Client: The target is a diguanylate cyclase from Fibrobacter sp. UWEL: MVRKRLNMTGIMLDLNGFKAINDTQGHSVGDQALISAAEIFRRGVEDLGIVIRYAGDEFIIMINSQDDIDISTCMSNIRDGFQEFNKNSGASYKLSVSMGFCKLNLDAISVDEFLNEIDSRMYEDKKAYYAKNTQVDRRRS

The starting nanobody is: QVQLQESGGGLVQAGGSLRLSCAASGSISSRSFMTWYRQAPGKQREWVATMVSEDLIIYASSVEGRFTLSRDNAKNTVYLQMNSLKPEDTAVYYCNLQQKRREYWGQGTQVTVSS

In silico complex, binder last:
């Protein structure tokens, strides 16, 4: 029995420039950056959903809403949290994130296809970041 | 405050099965989220499975079809049924709970799969 109509949205998130942090400042600093980012993600999602550390510097947020205001508020809270961290933390690095979201529709696609879709949308956001900045973020196509 | 206690780890031969438990105690919200991660020596912590809701469970591709996540709400306990185990599944398995902007971790349980 295929699961139907879940009121969920997925967000794929990727820390821009994370490899450079590891390479220039060491893995201990990189680990601190991941911890700080995860705390900002959890504050942004509050109790609407969950933050999953997917792989390396990639995260998935699943929220129990398809309301555009809830989605935009979560993403805005994350951007504001990063901005505040960069202004106030005194860290030797800046946090930046690429994000892509998709509302879940299991009648239309499988879970694997859904996860691929949010990854693809995040990658488009990452391309916009790359076009504005000198750092090259190479992704296996 | 919340405490998590994993159990059910051990030594098993390849092809065997184990069932891990993660019991949560303390102030558990009805909107809590539970995840399993694992970490092999010298590797980064790897996501295994998340119960996003009672109706949606998502698995890492490396375990899909072999692992099953379930929950007993009356006991505030999740179970990870692990079948067709492989040596590559050898790791410390960690339970994670998120609620009310907070994250909680268990101490981990060792799973060792011998060939």
């Amino acid at each position: 029995m295929v699961r139907k109509r879940l009121n969920m949205t997925g967000i794929m998130l990727d820390l821009n420039g994370f490899k450079a942090i590891n390479d220039t400042q060491g893995h201990s600093v990189g680990d601190q950056a991941l911890i700080s980012a995860a705390e900002i993600f959890r504050r942004g999602v509050e109790d609407l959903g969950i933050v999953i550390r997917y792989a390396g510097d990639e995260f998935i947020i699943m929220i129990n809403s398809q309301d555009d205001i809830d989605i935009s508020t979560c993403m805005s809270n994350i951007r504001d949290g990063f901005q505040e961290f960069n202004k106030n933390s005194g860290a030797s690095y800046k946090l930046s994130v690429s994000m892509g979201f998709c509302k879940l529709n299991l009648d239309a696609i499988s879970v694997d296809e859904f996860l691929n879709e949010i990854d693809s949308r995040m990658y488009e956001d990452k391309k916009a970041y790359y076009a504005k900045n000198t750092q090259v973020d190479r992704r296996r196509s | 405050q919340v405490q998590l206690q994993e159990s059910g780890g051990g030594l098993v031969q390849a092809g065997g099965s184990l069932r891990l438990s993660c019991a949560a105690s303390g102030s558990i919200s009805s909107r809590s989220f539970m995840t399993w991660y694992r970490q092999a020596p010298g590797k980064q912590r790897e996501w295994v499975a998340t119960m996003v809701s009672e109706d949606l469970i998502i698995y890492a591709s490396s375990v899909e079809g072999r692992f099953t996540l379930s929950r007993d709400n009356a006991k505030n306990t999740v179970y990870l049924q692990m079948n067709s185990l492989k040596p590559e599944d050898t790791a410390v398995y960690y339970c994670n709970l998120q609620q009310k902007r907070r994250e909680y971790w268990g101490q981990g349980t060792q799973v060792t799969v011998s060939s």

Consultant: All structures and binding changes here are a model's predictions rather than measurements.

Client: In the binder, CDR2's L56 rests against target L6 and L104, and CDR3's R101 forms a salt bridge with target E46. With L56Q and R101K, which way would binding move?

Consultant: Probably nowhere, so the starting design remains the current lead. Q56 touches target L6 and M8 and hydrogen-bonds to the N7 backbone, while K101 trades the salt bridge for contact with target R43. Gains and losses may cancel.

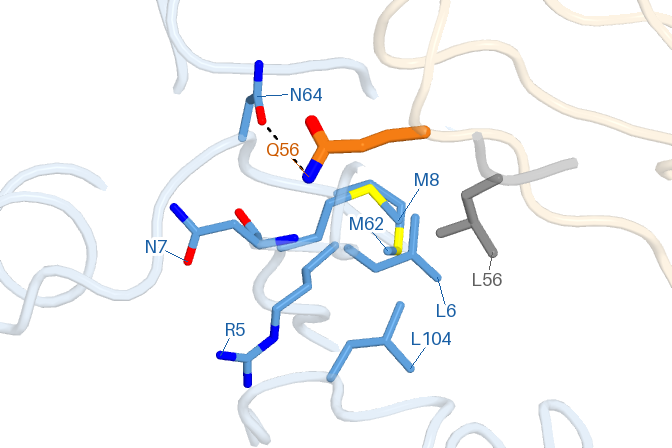
L56Q near target L6, N7 and M8, with the old side chain gray, the new one orange and target residues blue. These views use one predicted model apiece and draw its polar contacts as dashes; the text follows the consensus of the predictions, so the two can differ.

Client: Binder D55 touches target L6 and makes a backbone hydrogen bond to R3; binder I58 meets target V111. Is a D55L, I58T design predicted to bind more strongly?

Consultant: No, it appears to bind far more weakly. No reliable pose emerges, so contacts cannot tell us why.

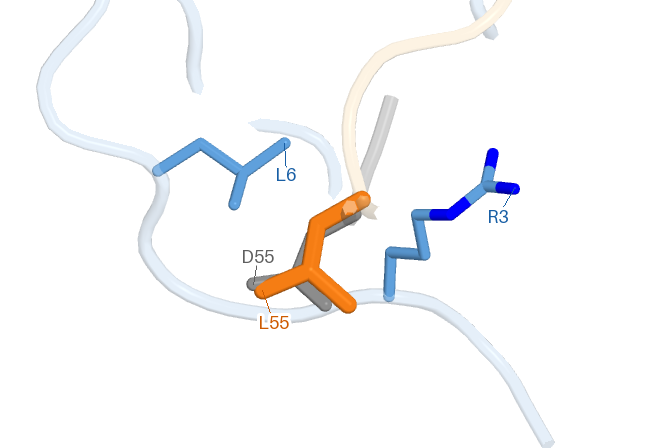
D55L, overlaid on the earlier pose, near target R3 and L6.

Client: What happens if D55L comes with L56G, removing the side chain that meets target L6 and L104?

Consultant: Decline, predicted to be large, with no dependable pose. Glycine may loosen the loop, though D55L, shared with the previous design, is also suspect.

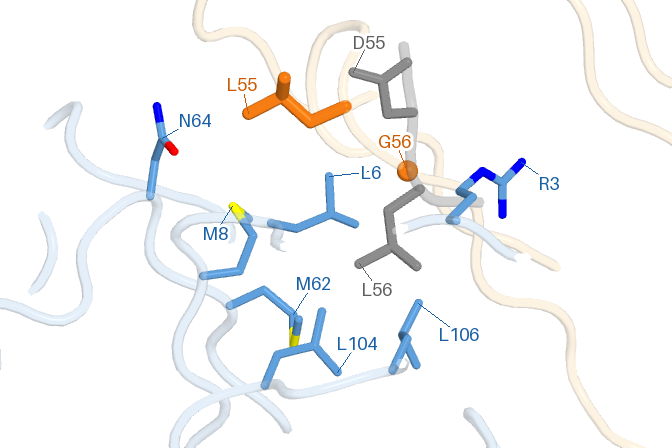
D55L and L56G, overlaid on the earlier pose, near target R3, L6 and L104.

Client: V52 in CDR2 sits against target M8 and M62. Does V52L weaken or strengthen binding?

Consultant: It strengthens predicted binding and joins the current lead. Leucine meets the same methionines, and its extra carbon probably fills the space between these flexible, nonpolar side chains better.

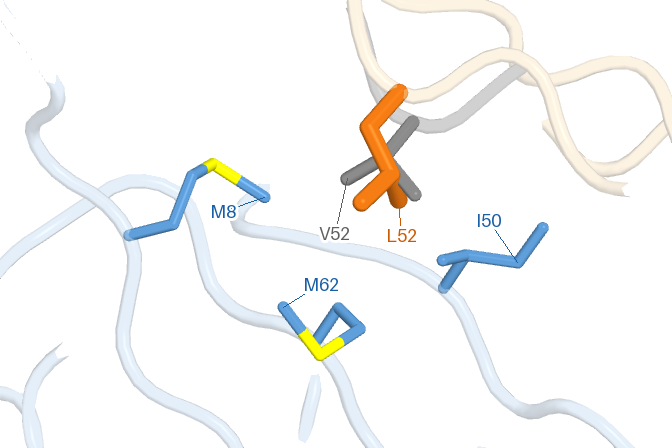
V52L beside target M8 and M62.

Client: Binder S53 has no consistent target contact, and K100 makes a backbone hydrogen bond to target D47. If the current lead acquires S53P and K100R, where does binding go?

Consultant: Downward, most likely. P53 reaches target M8 and R100 keeps the backbone bond, so the contacts leave the decline unexplained.

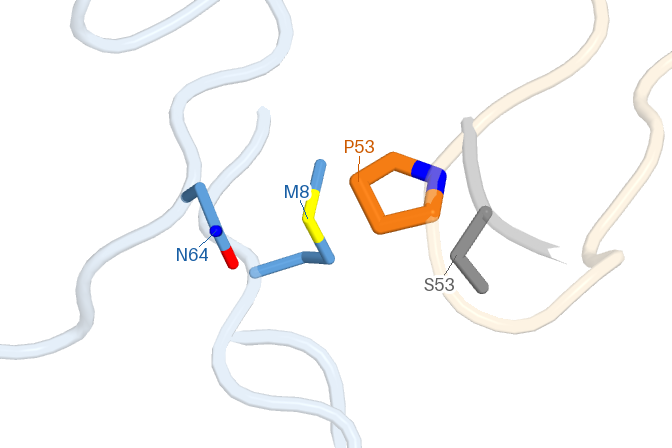
S53P near target M8 and N64.

Client: Binder L52 lies against target M8 and M62, while L56 now only grazes the target patch around L6 and L104. Should L52F with L56W bind more strongly?

Consultant: No, the prediction is far weaker binding, with no trustworthy pose. Two bulky rings so close together may overcrowd this surface.

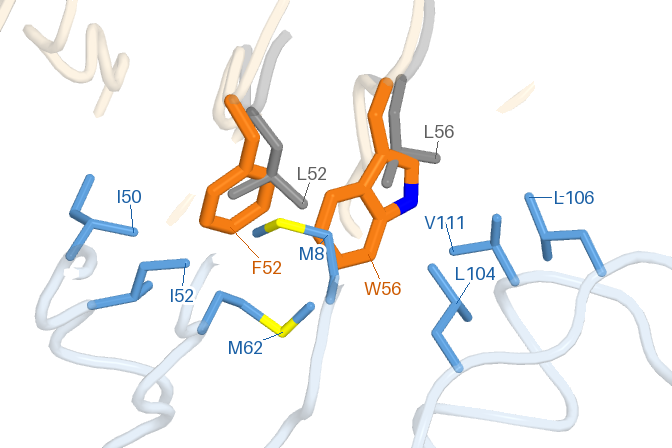
L52F and L56W, overlaid on the earlier pose, near target M8, M62 and L104.

Client: Take L52W at that methionine contact, plus R102E in CDR3, where the arginine brushes target R42. Your verdict?

Consultant: Decline, as modelled. W52 keeps both methionines and adds target I50, I63 and N64, but binder R101 loses its salt bridge and E102 finds no steady partner. The ring or the reversed charge may unsettle CDR3; more contacts need not mean a better fit.

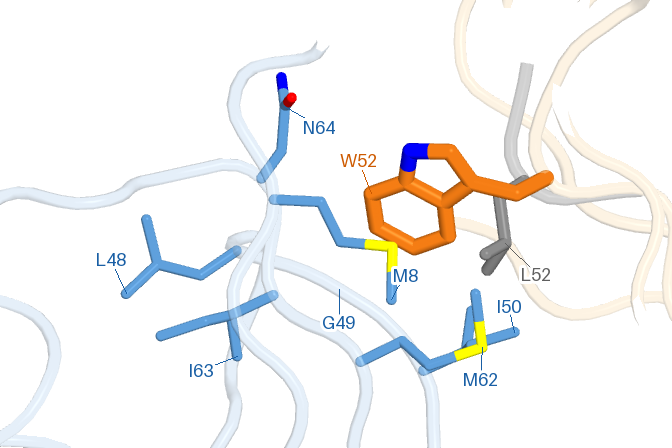
L52W among target M8, I50, M62 and N64.

Client: F33 in CDR1 covers target G49 and I50, and binder Y59 has no regular contact. Do F33I and Y59F weaken or strengthen binding?

Consultant: They sharply weaken predicted binding, and the placement becomes uncertain. Glycine leaves the target strand exposed, which may suit a flat ring better than branched isoleucine, although Y59F could contribute.

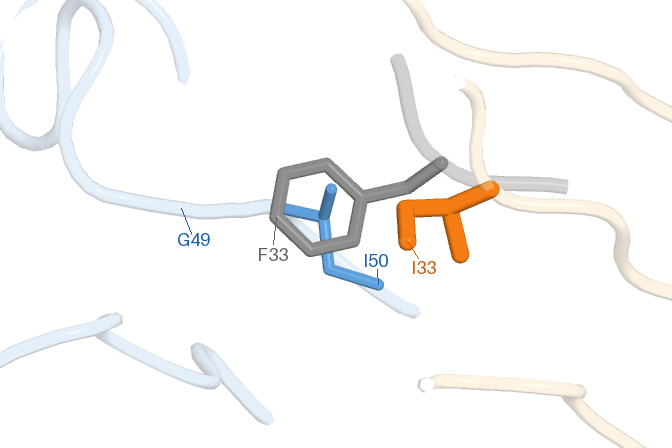
F33I beside target G49 and I50.

Client: CDR3's Q98 touches target I50 and V51 and hydrogen-bonds to the V51 backbone; its neighbor Q99 skims target D47. Which way would Q98N with Q99L move binding?

Consultant: Steeply downward, most likely. N98 retains only target I50, and L99 has no stable contact. The bond from binder Y37 to the target R53 backbone also goes, as does binder R101's salt bridge. Asparagine may be too short to anchor the strand, though the substitutions are not separated.

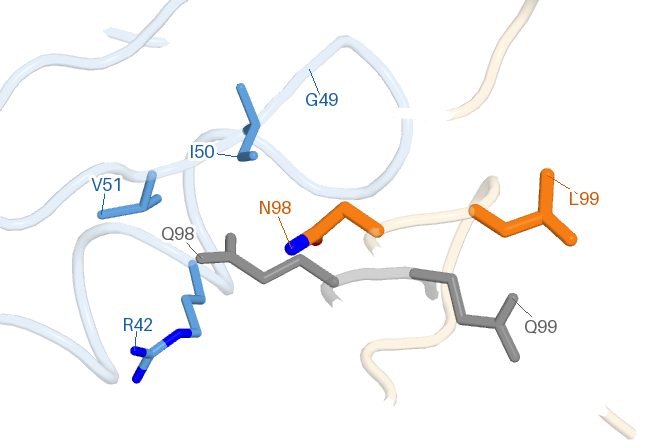
Q98N and Q99L near target I50 and V51.

Client: What about F33Y, at the ring covering target G49 and I50, with S53P, at the serine lacking a steady partner? Is stronger binding predicted?

Consultant: Yes, it appears stronger, and both join V52L in the current lead. Y33 keeps the ring's contacts, P53 meets target M8 and N64, and binder E54 gains a salt bridge to target K4. Proline may steady CDR2, but it also appears in a losing design, so the credit belongs to the pair.

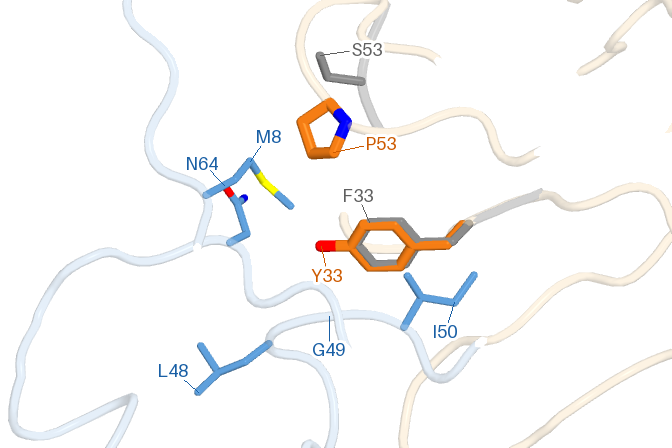
F33Y and S53P near target M8, G49, I50 and N64.

Client: Binder L56 now touches target L6, and CDR3's E103 forms a salt bridge with target R42. A verdict on L56V with E103Y?

Consultant: Decline, by prediction. V56 contacts target L106 instead. Y103 touches target R42 and I50 and bonds to the V51 backbone, while binder Q98 loses its own bond there. Tyrosine may be displacing a useful interaction while sacrificing the charge pair.

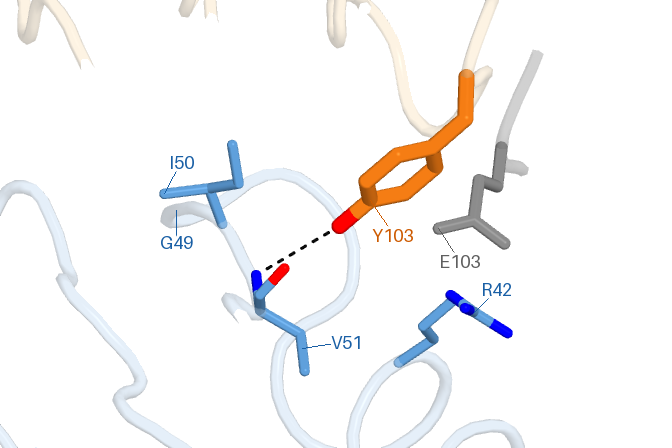
E103Y near target R42, I50 and V51.

Client: With binder L56 against target L6 and binder I58 against target V111, do L56K and I58V weaken or strengthen binding?

Consultant: They weaken it in the model, and the pose shifts. K56 hydrogen-bonds to target N64 and the N7 backbone, and V58 moves to target M8 and M62. Binder T50, L52 and P53 each lose nonpolar contact, which the new hydrogen bonds apparently cannot repay.

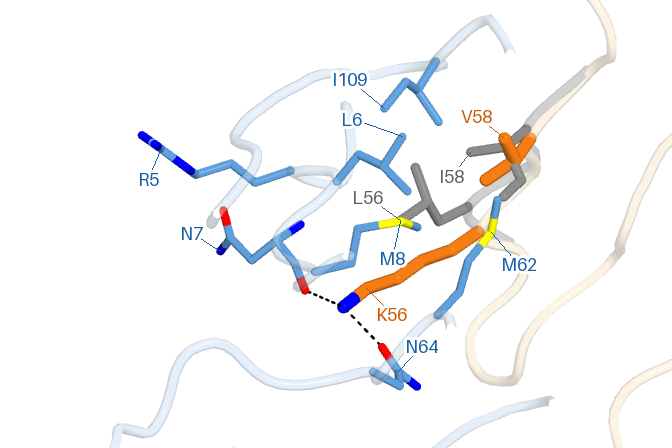
L56K and I58V near target N7, M8, M62 and N64, with the old binder overlaid on the new pose.

Client: CDR1's T35 lightly touches target I50, and binder E103 pairs with target R42. If the current lead takes T35W and E103L, where would binding go?

Consultant: Far downward, most likely, with no convincing pose. Tryptophan may not fit, and leucine cannot form the salt bridge; either could be responsible.

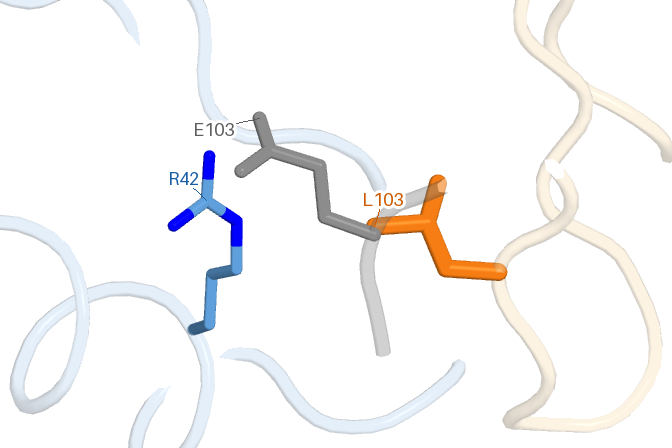
E103L beside target R42.

Client: Binder L56 leans on target L6, while binder I57 makes no lasting contact. Is L56F with I57V expected to bind more strongly?

Consultant: Yes, it appears to, and both enter the current lead. F56 spans target L6, L104, L106 and V111, while V57 still has no steady contact and binder E54 loses its salt bridge. The ring plausibly fills this hydrophobic patch better, though an indirect effect of I57V remains possible.

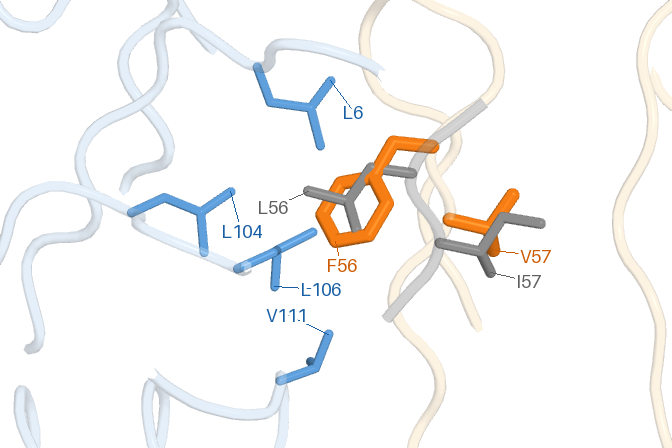
L56F and I57V with target L6, L104, L106 and V111.

Client: Binder Y33 lies over target G49 and I50. How would you sum up Y33T alone?

Consultant: Decline, and a large one in the prediction. T33 keeps target I50 but loses G49. Together with the F33I design, this suggests the position needs a broad aromatic face.

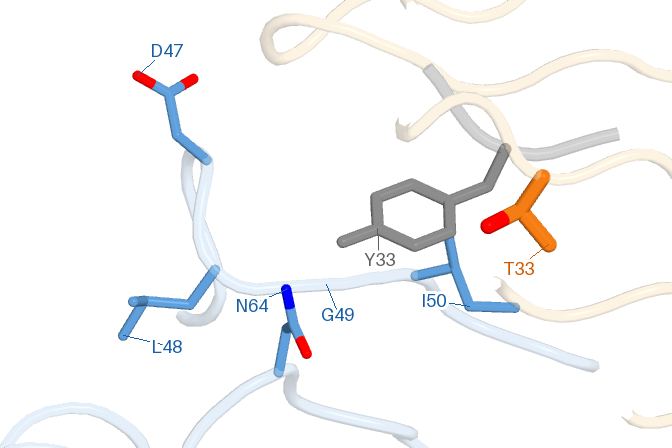
Y33T beside target G49 and I50.

Client: CDR2's E54 touches target L6 and makes a backbone hydrogen bond to K4. Does E54L weaken or strengthen binding?

Consultant: Neither; predicted binding is steady, and the current lead stays. L54 contacts target R5 instead, suggesting that the negative charge matters little here.

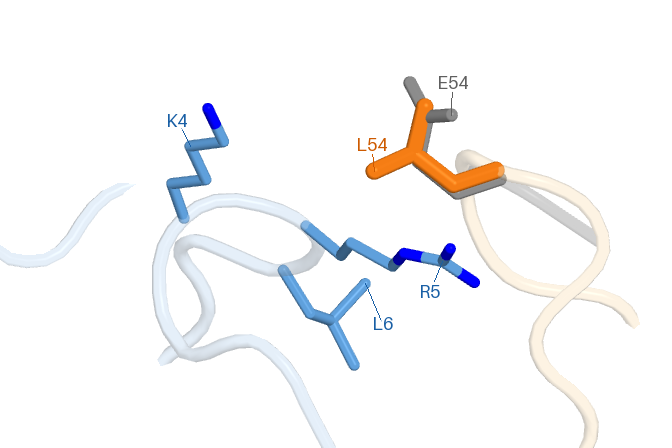
E54L near target K4, R5 and L6.

Client: Which design is best overall?

Consultant: The one carrying F33Y, V52L, S53P, L56F and I57V, which has a confidently modelled interface and is predicted to bind far better than the start: QVQLQESGGGLVQAGGSLRLSCAASGSISSRSYMTWYRQAPGKQREWVATMLPEDFVIYASSVEGRFTLSRDNAKNTVYLQMNSLKPEDTAVYYCNLQQKRREYWGQGTQVTVSS

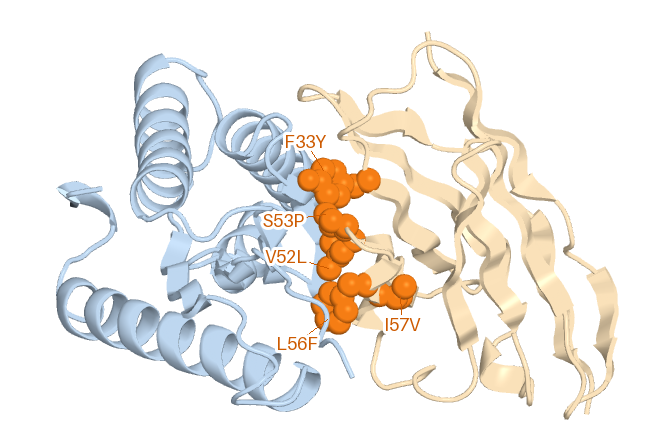
The final complex, with the target pale blue, the binder pale orange and the substituted side chains as orange spheres.

Client: So what does this target want from a binder?

Consultant: The predictions favor well-fitted nonpolar contacts: an aromatic ring at binder position 33 over target G49 and I50, leucine at 52 against target M8 and M62, and phenylalanine at 56 in the patch of target L6, L104, L106 and V111. Binder P53 and I58 extend this surface, and framework W47 covers target I52 and Y54.

They also favor keeping the polar anchors. Binder Q98 and Y37 bond to the target backbone at V51 and R53, and binder R101 and E103 pair with target E46 and R42. Binder position 54, and perhaps 101, looks more tolerant.

The clearest thing to avoid is losing the binder's ring at 33. Paired substitutions also argue, less certainly, against aromatic bulk at 52 or 35, leucine at 55, smaller residues at 56 or 58, lysine or tryptophan at 56, shortening Q98 and removing the charge at 103.